Mutating a minibinder against a Mycena ricin B lectin domain protein

The target was a ricin B lectin domain-containing protein from Mycena.

Target sequence: MAACIAQTLLLIMNFQGHVLDVANSVGPPVIGQTPNSPAPTSNQKWDPIPISGNYIFQAALGNKPPFFLSYAGSASGSSALFAQATAPGGSTQFAVNCVNNTAGYIIEPTSGAALTGWPAESGSTITPVTFETLTNRPEQIWSFVPT

Starting binder sequence: MKLLKEQKFSFRGAKIKVELKEENGKKIIDVFIDDKVDLSDEEVIKYGEESAVMFVNFENVDADVEIKVINKEKEKIIFIDEEIEELKDKYFKN

Computed backbone of the complex, before any changes:
Amino acid sequence: MAACIAQTLLLIMNFQGHVLDVANSVGPPVIGQTPNSPAPTSNQKWDPIPISGNYIFQAALGNKPPFFLSYAGSASGSSALFAQATAPGGSTQFAVNCVNNTAGYIIEPTSGAALTGWPAESGSTITPVTFETLTNRPEQIWSFVPT
Amino acid sequence: MKLLKEQKFSFRGAKIKVELKEENGKKIIDVFIDDKVDLSDEEVIKYGEESAVMFVNFENVDADVEIKVINKEKEKIIFIDEEIEELKDKYFKN
């Protein structure tokens, strides 16, 4: 179990305070979004499920079948992959490499690519979330915030 | 022309602005790409389409919209012929 992930419902929050968000509560895209007011909504909350040293992140939408954090396309390609949340049809397991007790990288284990939240400009609320080559940059570090 | 919504973000080195506008009762999505890295036309189209699909999903825009991608650095406008549902399938399909 990763030291930075409490076994409770989480916001998965980037350096700008945007959270992983199942777009419009139906996906498929998972985007970076400001937390909803007056409180983060179920499409912004994730249940971290440990499996074989990795994690599955289930969206707290309550739908059946459930949605999991995943990606579109092939992990073995050179192209960055968009994050998505749908019923499982591909790889949904991710390694988590903690940088401290509350934050870490979310790594696609086949390619080694890191979940990346691209920066929003001031006054804007959404950004793309993709898997990119792992580098030491803030866009790839996610805080796991208990709700 | 009436600006309804906009979002601005960086994406893979490009600065992107997405605008939802209304002109003569018709809704238009303009994707502005301001990029100092010399993107190919294929990359500009790809980033533009991806940005439009994300915007539509976030803003819950299900109406028929015209989508165009504007690269001001190269003084190019590219009209996207694919419908938004086809683009959603193109970029977010297993």

Every structure and outcome below reflects how a prediction model saw the interface, and none was measured in a laboratory.

The first candidate changed binder Phe9 to Gln, Phe11 to Met and Tyr91 to Val, and it came out far behind the starting design in the prediction. On the binder's first strand, Phe9 had rested against target Thr127 and Pro128, and Phe11 against target Phe82, Trp118, Pro128 and Thr130. Tyr91, in the second helix, had only grazed target Ala72. The mutant could not be placed reliably, so the loss of aromatic packing was only a plausible explanation.

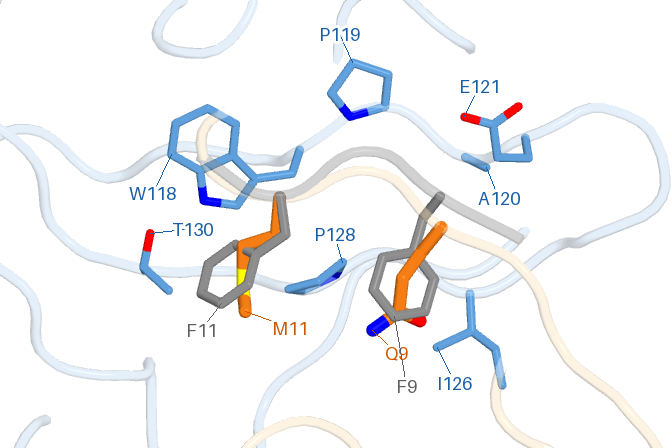
Binder Phe9 to Gln and Phe11 to Met, with old side chains gray, new ones orange, and target residues including Trp118, Pro128 and Thr130 blue. Here and below, any dashes link polar atoms that lie close in one sampled model; the text counts only contacts that most of the models share.

Mutating binder Phe9 to Leu alone was disfavored by the calculation. Leucine met target Ile126 instead of Thr127 and Pro128, and the backbone hydrogen bonds from binder Lys8 and Ser10 to target Glu121 and Pro119 disappeared. The ring may therefore have helped position the whole strand.

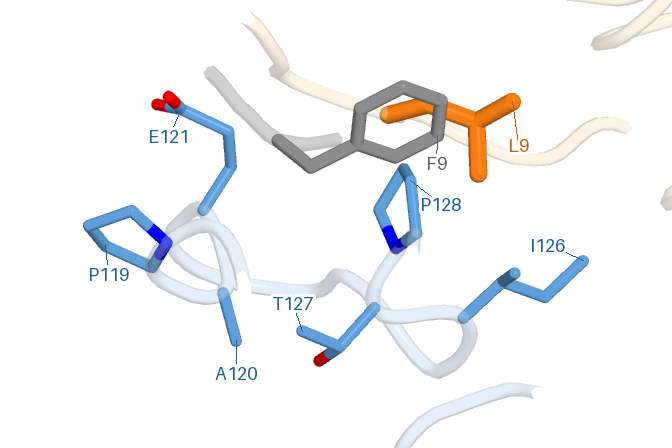
Binder Phe9 to Leu, beside target Ile126, Thr127 and Pro128.

Combining binder Phe9 to Leu, Arg12 to Leu and Phe92 to Trp was predicted to be strongly deleterious. In the parent sequence, still the starting design, loop residue Arg12 lay against target Trp118 and formed a salt bridge with Glu132, while Phe92, near the binder's C terminus, contacted target Pro28, Pro29 and Phe82. No trustworthy arrangement emerged for the mutant, leaving each mutation's share unclear.

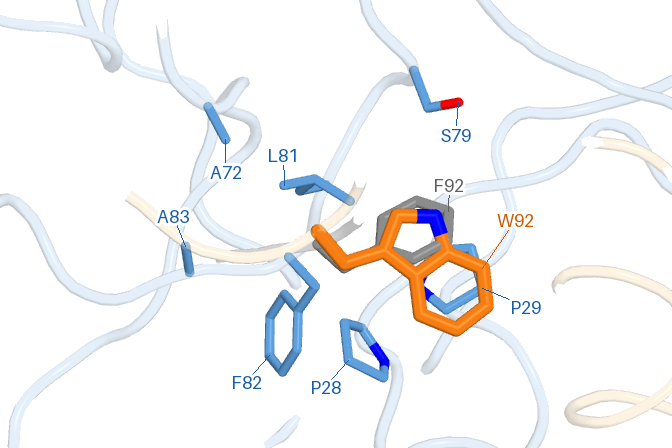
Binder Phe92 to Trp, near target Pro28, Pro29 and Phe82.

A candidate with binder Phe9 to Asn was far inferior by the score. The small amide traded packing against target Thr127 and Pro128 for hydrogen bonds to the backbone of Pro119 and Ile126. Binder Gln7 lost its bond to the target Thr125 backbone, and binder Phe11 left target Phe82. New hydrogen bonds apparently could not replace a large nonpolar surface here.

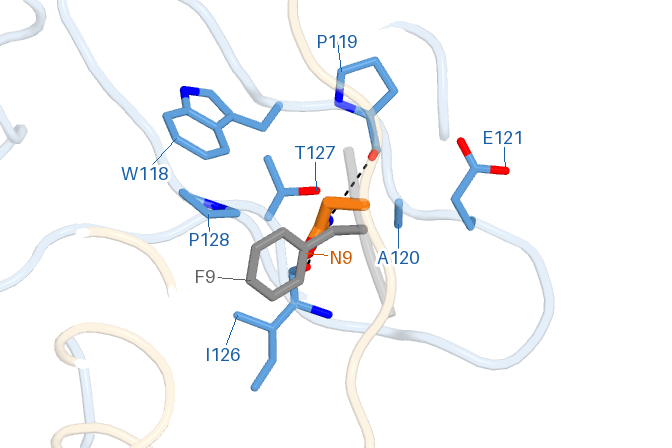
Binder Phe9 to Asn, with target Pro119, Ile126, Thr127 and Pro128.

Changing binder Arg12 to Glu put the design behind the parent sequence in the prediction. The binder settled differently, with Glu12 just brushing target Thr125 and no longer engaging Trp118 or Glu132. Reversing the charge probably turned attraction to target Glu132 into repulsion.

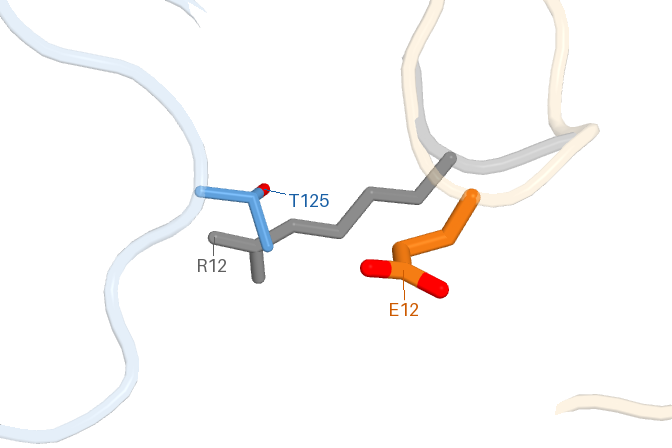
Binder Arg12 to Glu near target Thr125, with the old binder superimposed on the new pose.

The calculation disfavored the combination of binder Gln7 to Ile, Phe9 to Met and Tyr91 to Phe. Ile7 still touched target Ile126, but its hydrocarbon side chain could not make glutamine's hydrogen bonds to target Thr125 and the Ile126 backbone. Met9 preserved contact with target Thr127 and Pro128, and Phe91 had no consistent partner. The missing hydrogen bonds offered one explanation, although binder Phe11 also lost contact with target Phe82.

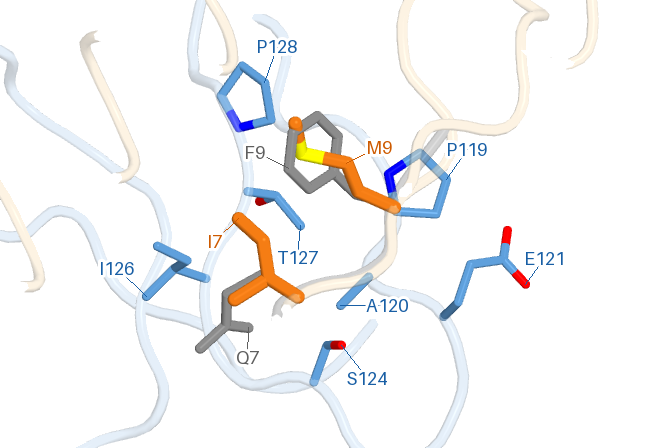
Binder Phe9 to Met and Gln7 to Ile, beside target Ser124, Ile126, Thr127 and Pro128.

Mutating Phe58 to Lys, in the binder's first helix, was predicted to be beneficial. Phenylalanine had leaned on target Ile31, Gln33 and Ile126. Lysine kept the isoleucine contacts and hydrogen-bonded to Gln33, suggesting that its nonpolar stem and charged tip suited this mixed surface. Binder Met54 also reached target Ile126, while binder Asn94 lost its bond to target Gln84. This candidate became the parent sequence.

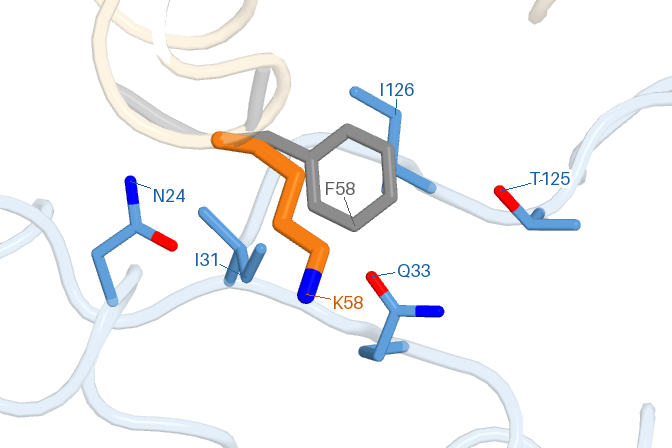
Binder Phe58 to Lys, among target Ile31, Gln33 and Ile126.

With binder Arg12 to Gln, Glu50 to Lys and Asp89 to Asn, the next candidate was inferior to the new parent sequence by the score. Neutral Gln12 lost the salt bridge and only skimmed target Glu132 and Arg137, while binder Phe11 shifted from target Pro128 and Thr130 toward Glu132. In the first helix, Lys50 bonded to the backbone of target Gly77, whereas Glu50 had no persistent contact in this parent sequence. Binder position 89 had none before or after.

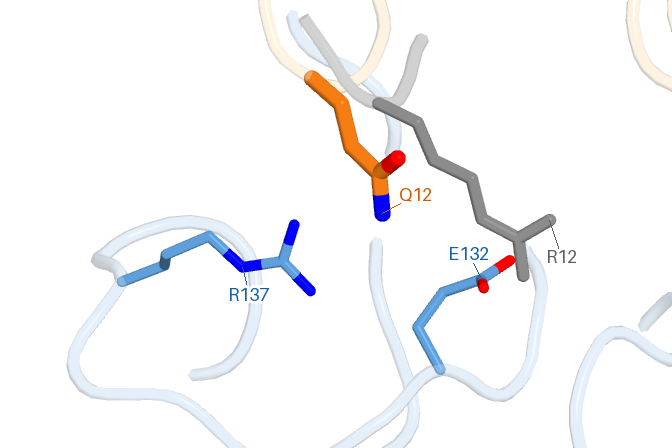
Binder Arg12 to Gln near target Glu132 and Arg137, with the old binder overlaid on the new pose.

Binder Arg12 to Gln, Ala14 to Met and Glu82 to Asp together came out behind in the prediction. Neither position 14, on the binder's second strand, nor position 82, in a loop, engaged the target steadily in either form. The salt bridge again vanished and binder Phe11 shifted in the same way, which pointed toward the shared Arg12 mutation without isolating it.

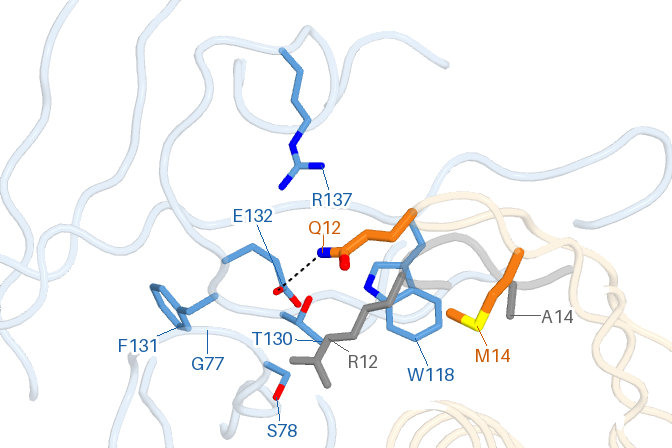
Binder Arg12 to Gln and Ala14 to Met, with target Trp118, Thr130, Glu132 and Arg137.

A candidate carrying binder Arg12 to Gln, Glu49 to Gln and Glu50 to Lys was disfavored by the calculation. Lys50 now lay against target Trp118, Gln49 found no lasting partner, and Gln12 only grazed target Arg137. Binder Phe11 once more left target Pro128 and Thr130. That recurrence, despite different accompanying mutations, suggested that arginine helped seat its neighbor.

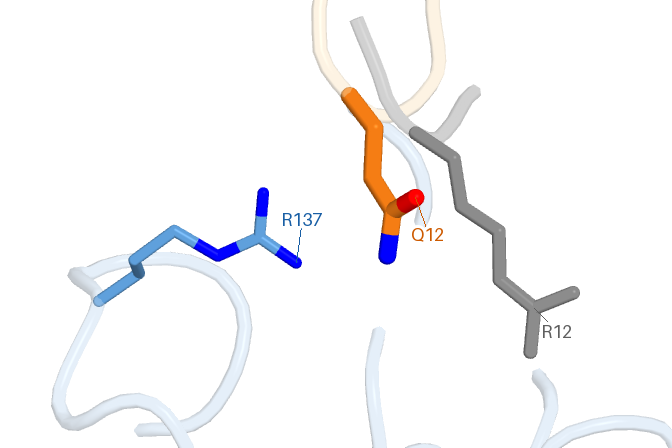
Binder Arg12 to Gln near target Arg137, with the old binder aligned to the new pose.

Changing Glu50 to Lys, Ser51 to Leu and Asn57 to Ser, all in the binder's first helix, brought the design out ahead in the prediction. Lys50 hydrogen-bonded to the backbone of target Ala80 and rested against Phe82. Leu51 reached target Phe82 and Pro128, a nonpolar surface that the smaller serine had not steadily engaged, and Ser57 retained contact with target Pro29. Binder Arg12 gained a bond to the target Ser78 backbone, and the binder's Lys93 backbone gained one to target Gln84. Fuller packing around target Phe82 may have helped, but no mutation could be credited alone. All three joined Lys58 in the parent sequence.

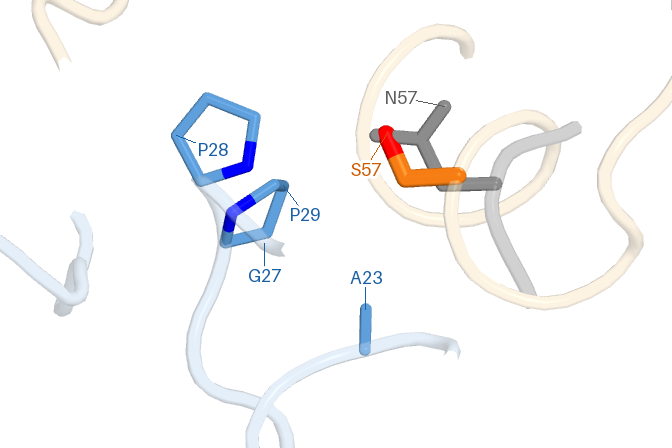
Binder Asn57 to Ser, beside target Ala23, Gly27, Pro28 and Pro29.

Binder Lys8 to Arg, Ser57 to Asp and Tyr91 to Met gave a candidate far inferior by the score. Arg8 kept lysine's contacts with target Glu121 and Ser124, consistent with hydrogen bonds made through the backbone. Asp57 exchanged contact with target Pro29 for a bond from its own backbone to target Asn24, and Met91 remained peripheral. Binder Leu51 lost target Phe82, and binder Arg12 lost its bond to target Ser78 and its packing against Glu132. These scattered changes did not clearly explain so large a drop.

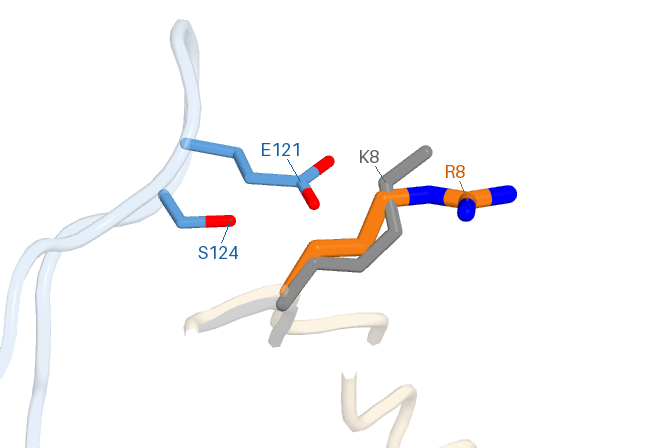
Binder Lys8 to Arg, next to target Glu121 and Ser124.

On its own, binder Arg12 to Asn was predicted to be deleterious. Asparagine hydrogen-bonded to target Arg137 but gave up arginine's interactions with target Ser78, Ala80, Trp118 and Glu132. Binder Phe11 also lost target Phe82, Pro128 and Thr130. Because no negative charge was introduced, this suggested that arginine's length and positive charge were useful in themselves.

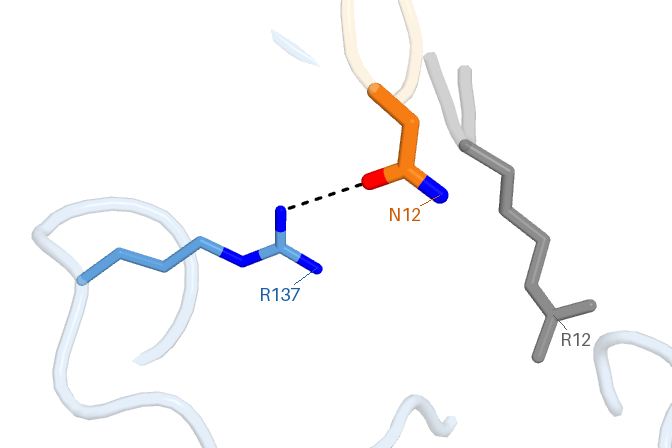
Binder Arg12 to Asn near target Arg137, with the old binder superimposed on the new pose.

The calculation strongly disfavored a candidate with binder Arg12 to Val, Leu51 to Trp and Asn60 to Ser. Short, nonpolar Val12 could form no salt bridge and merely brushed target Arg137. Trp51 contacted target Trp118 and Pro128 instead of Phe82 and Pro128, and loop residue Ser60 weakened the contact with target Asn24. Binder Phe11 lost target Phe82 and Pro128, but that had also followed replacing Arg12 alone, so tryptophan's bulk was not necessarily the cause.

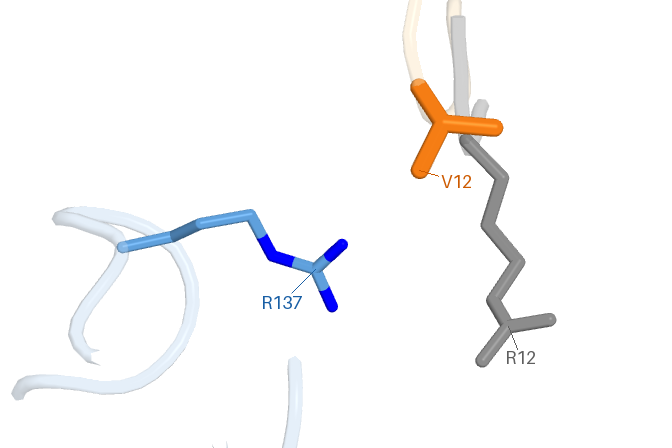
Binder Arg12 to Val near target Arg137, with the old binder overlaid on the new pose.

Mutating binder Ser10 to Met, Arg12 to Asn and Phe92 to Trp left the candidate behind in the prediction. Met10 kept the backbone bond to target Pro119, and Trp92 touched the same target residues as phenylalanine, although binder Lys93 lost its bond to target Gln84. Asn12 retained only a glancing contact with target Trp118. Losing arginine was the likeliest cause, given the earlier result for that mutation alone.

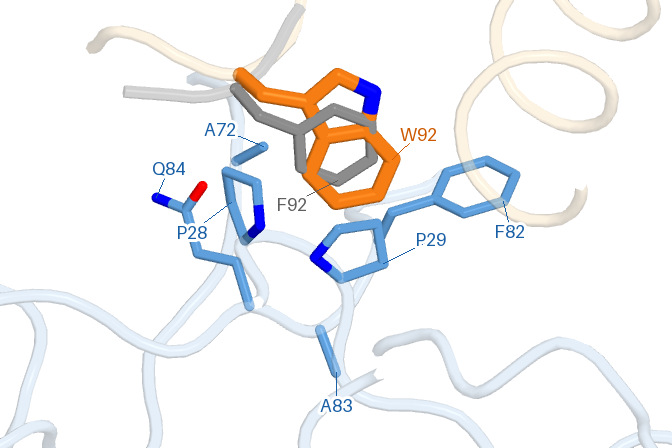
Binder Phe92 to Trp, among target Pro28, Pro29, Ala72, Phe82 and Gln84.

The best design overall carried Glu50 to Lys, Ser51 to Leu, Asn57 to Ser and Phe58 to Lys. It was far superior to the starting design by the score, and its interface was predicted with confidence.

Final binder sequence: MKLLKEQKFSFRGAKIKVELKEENGKKIIDVFIDDKVDLSDEEVIKYGEKLAVMFVSKENVDADVEIKVINKEKEKIIFIDEEIEELKDKYFKN

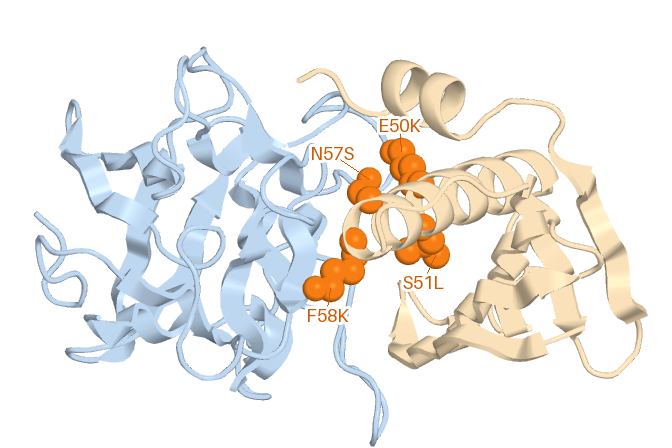
The whole final complex, with the target pale blue, the binder pale orange, and side chains that differ from the start as orange spheres.

The predictions favored a binder whose first strand hydrogen-bonded through the backbone of positions 8 and 10 to target Glu121 and Pro119, with polar Gln7 bonding to target Thr125 and Ile126. They favored phenylalanine at position 9, against target Thr127 and Pro128, and arginine at position 12, spanning target Trp118 and Glu132. Aromatic Phe11 and Phe92 on the binder made broad contacts that included target Phe82, though neither was mutated alone.

Along the binder's first helix, the calculation preferred lysine at position 58, which met both the nonpolar and polar parts of target Ile31, Gln33 and Ile126. It also favored, as a group, long Lys50 and nonpolar Leu51 against target Phe82 with small Ser57 beside target Pro29. The clearest changes to avoid, by these predictions, were smaller or polar side chains at binder position 9 and shorter neutral or acidic ones at position 12, even when they offered a new hydrogen bond.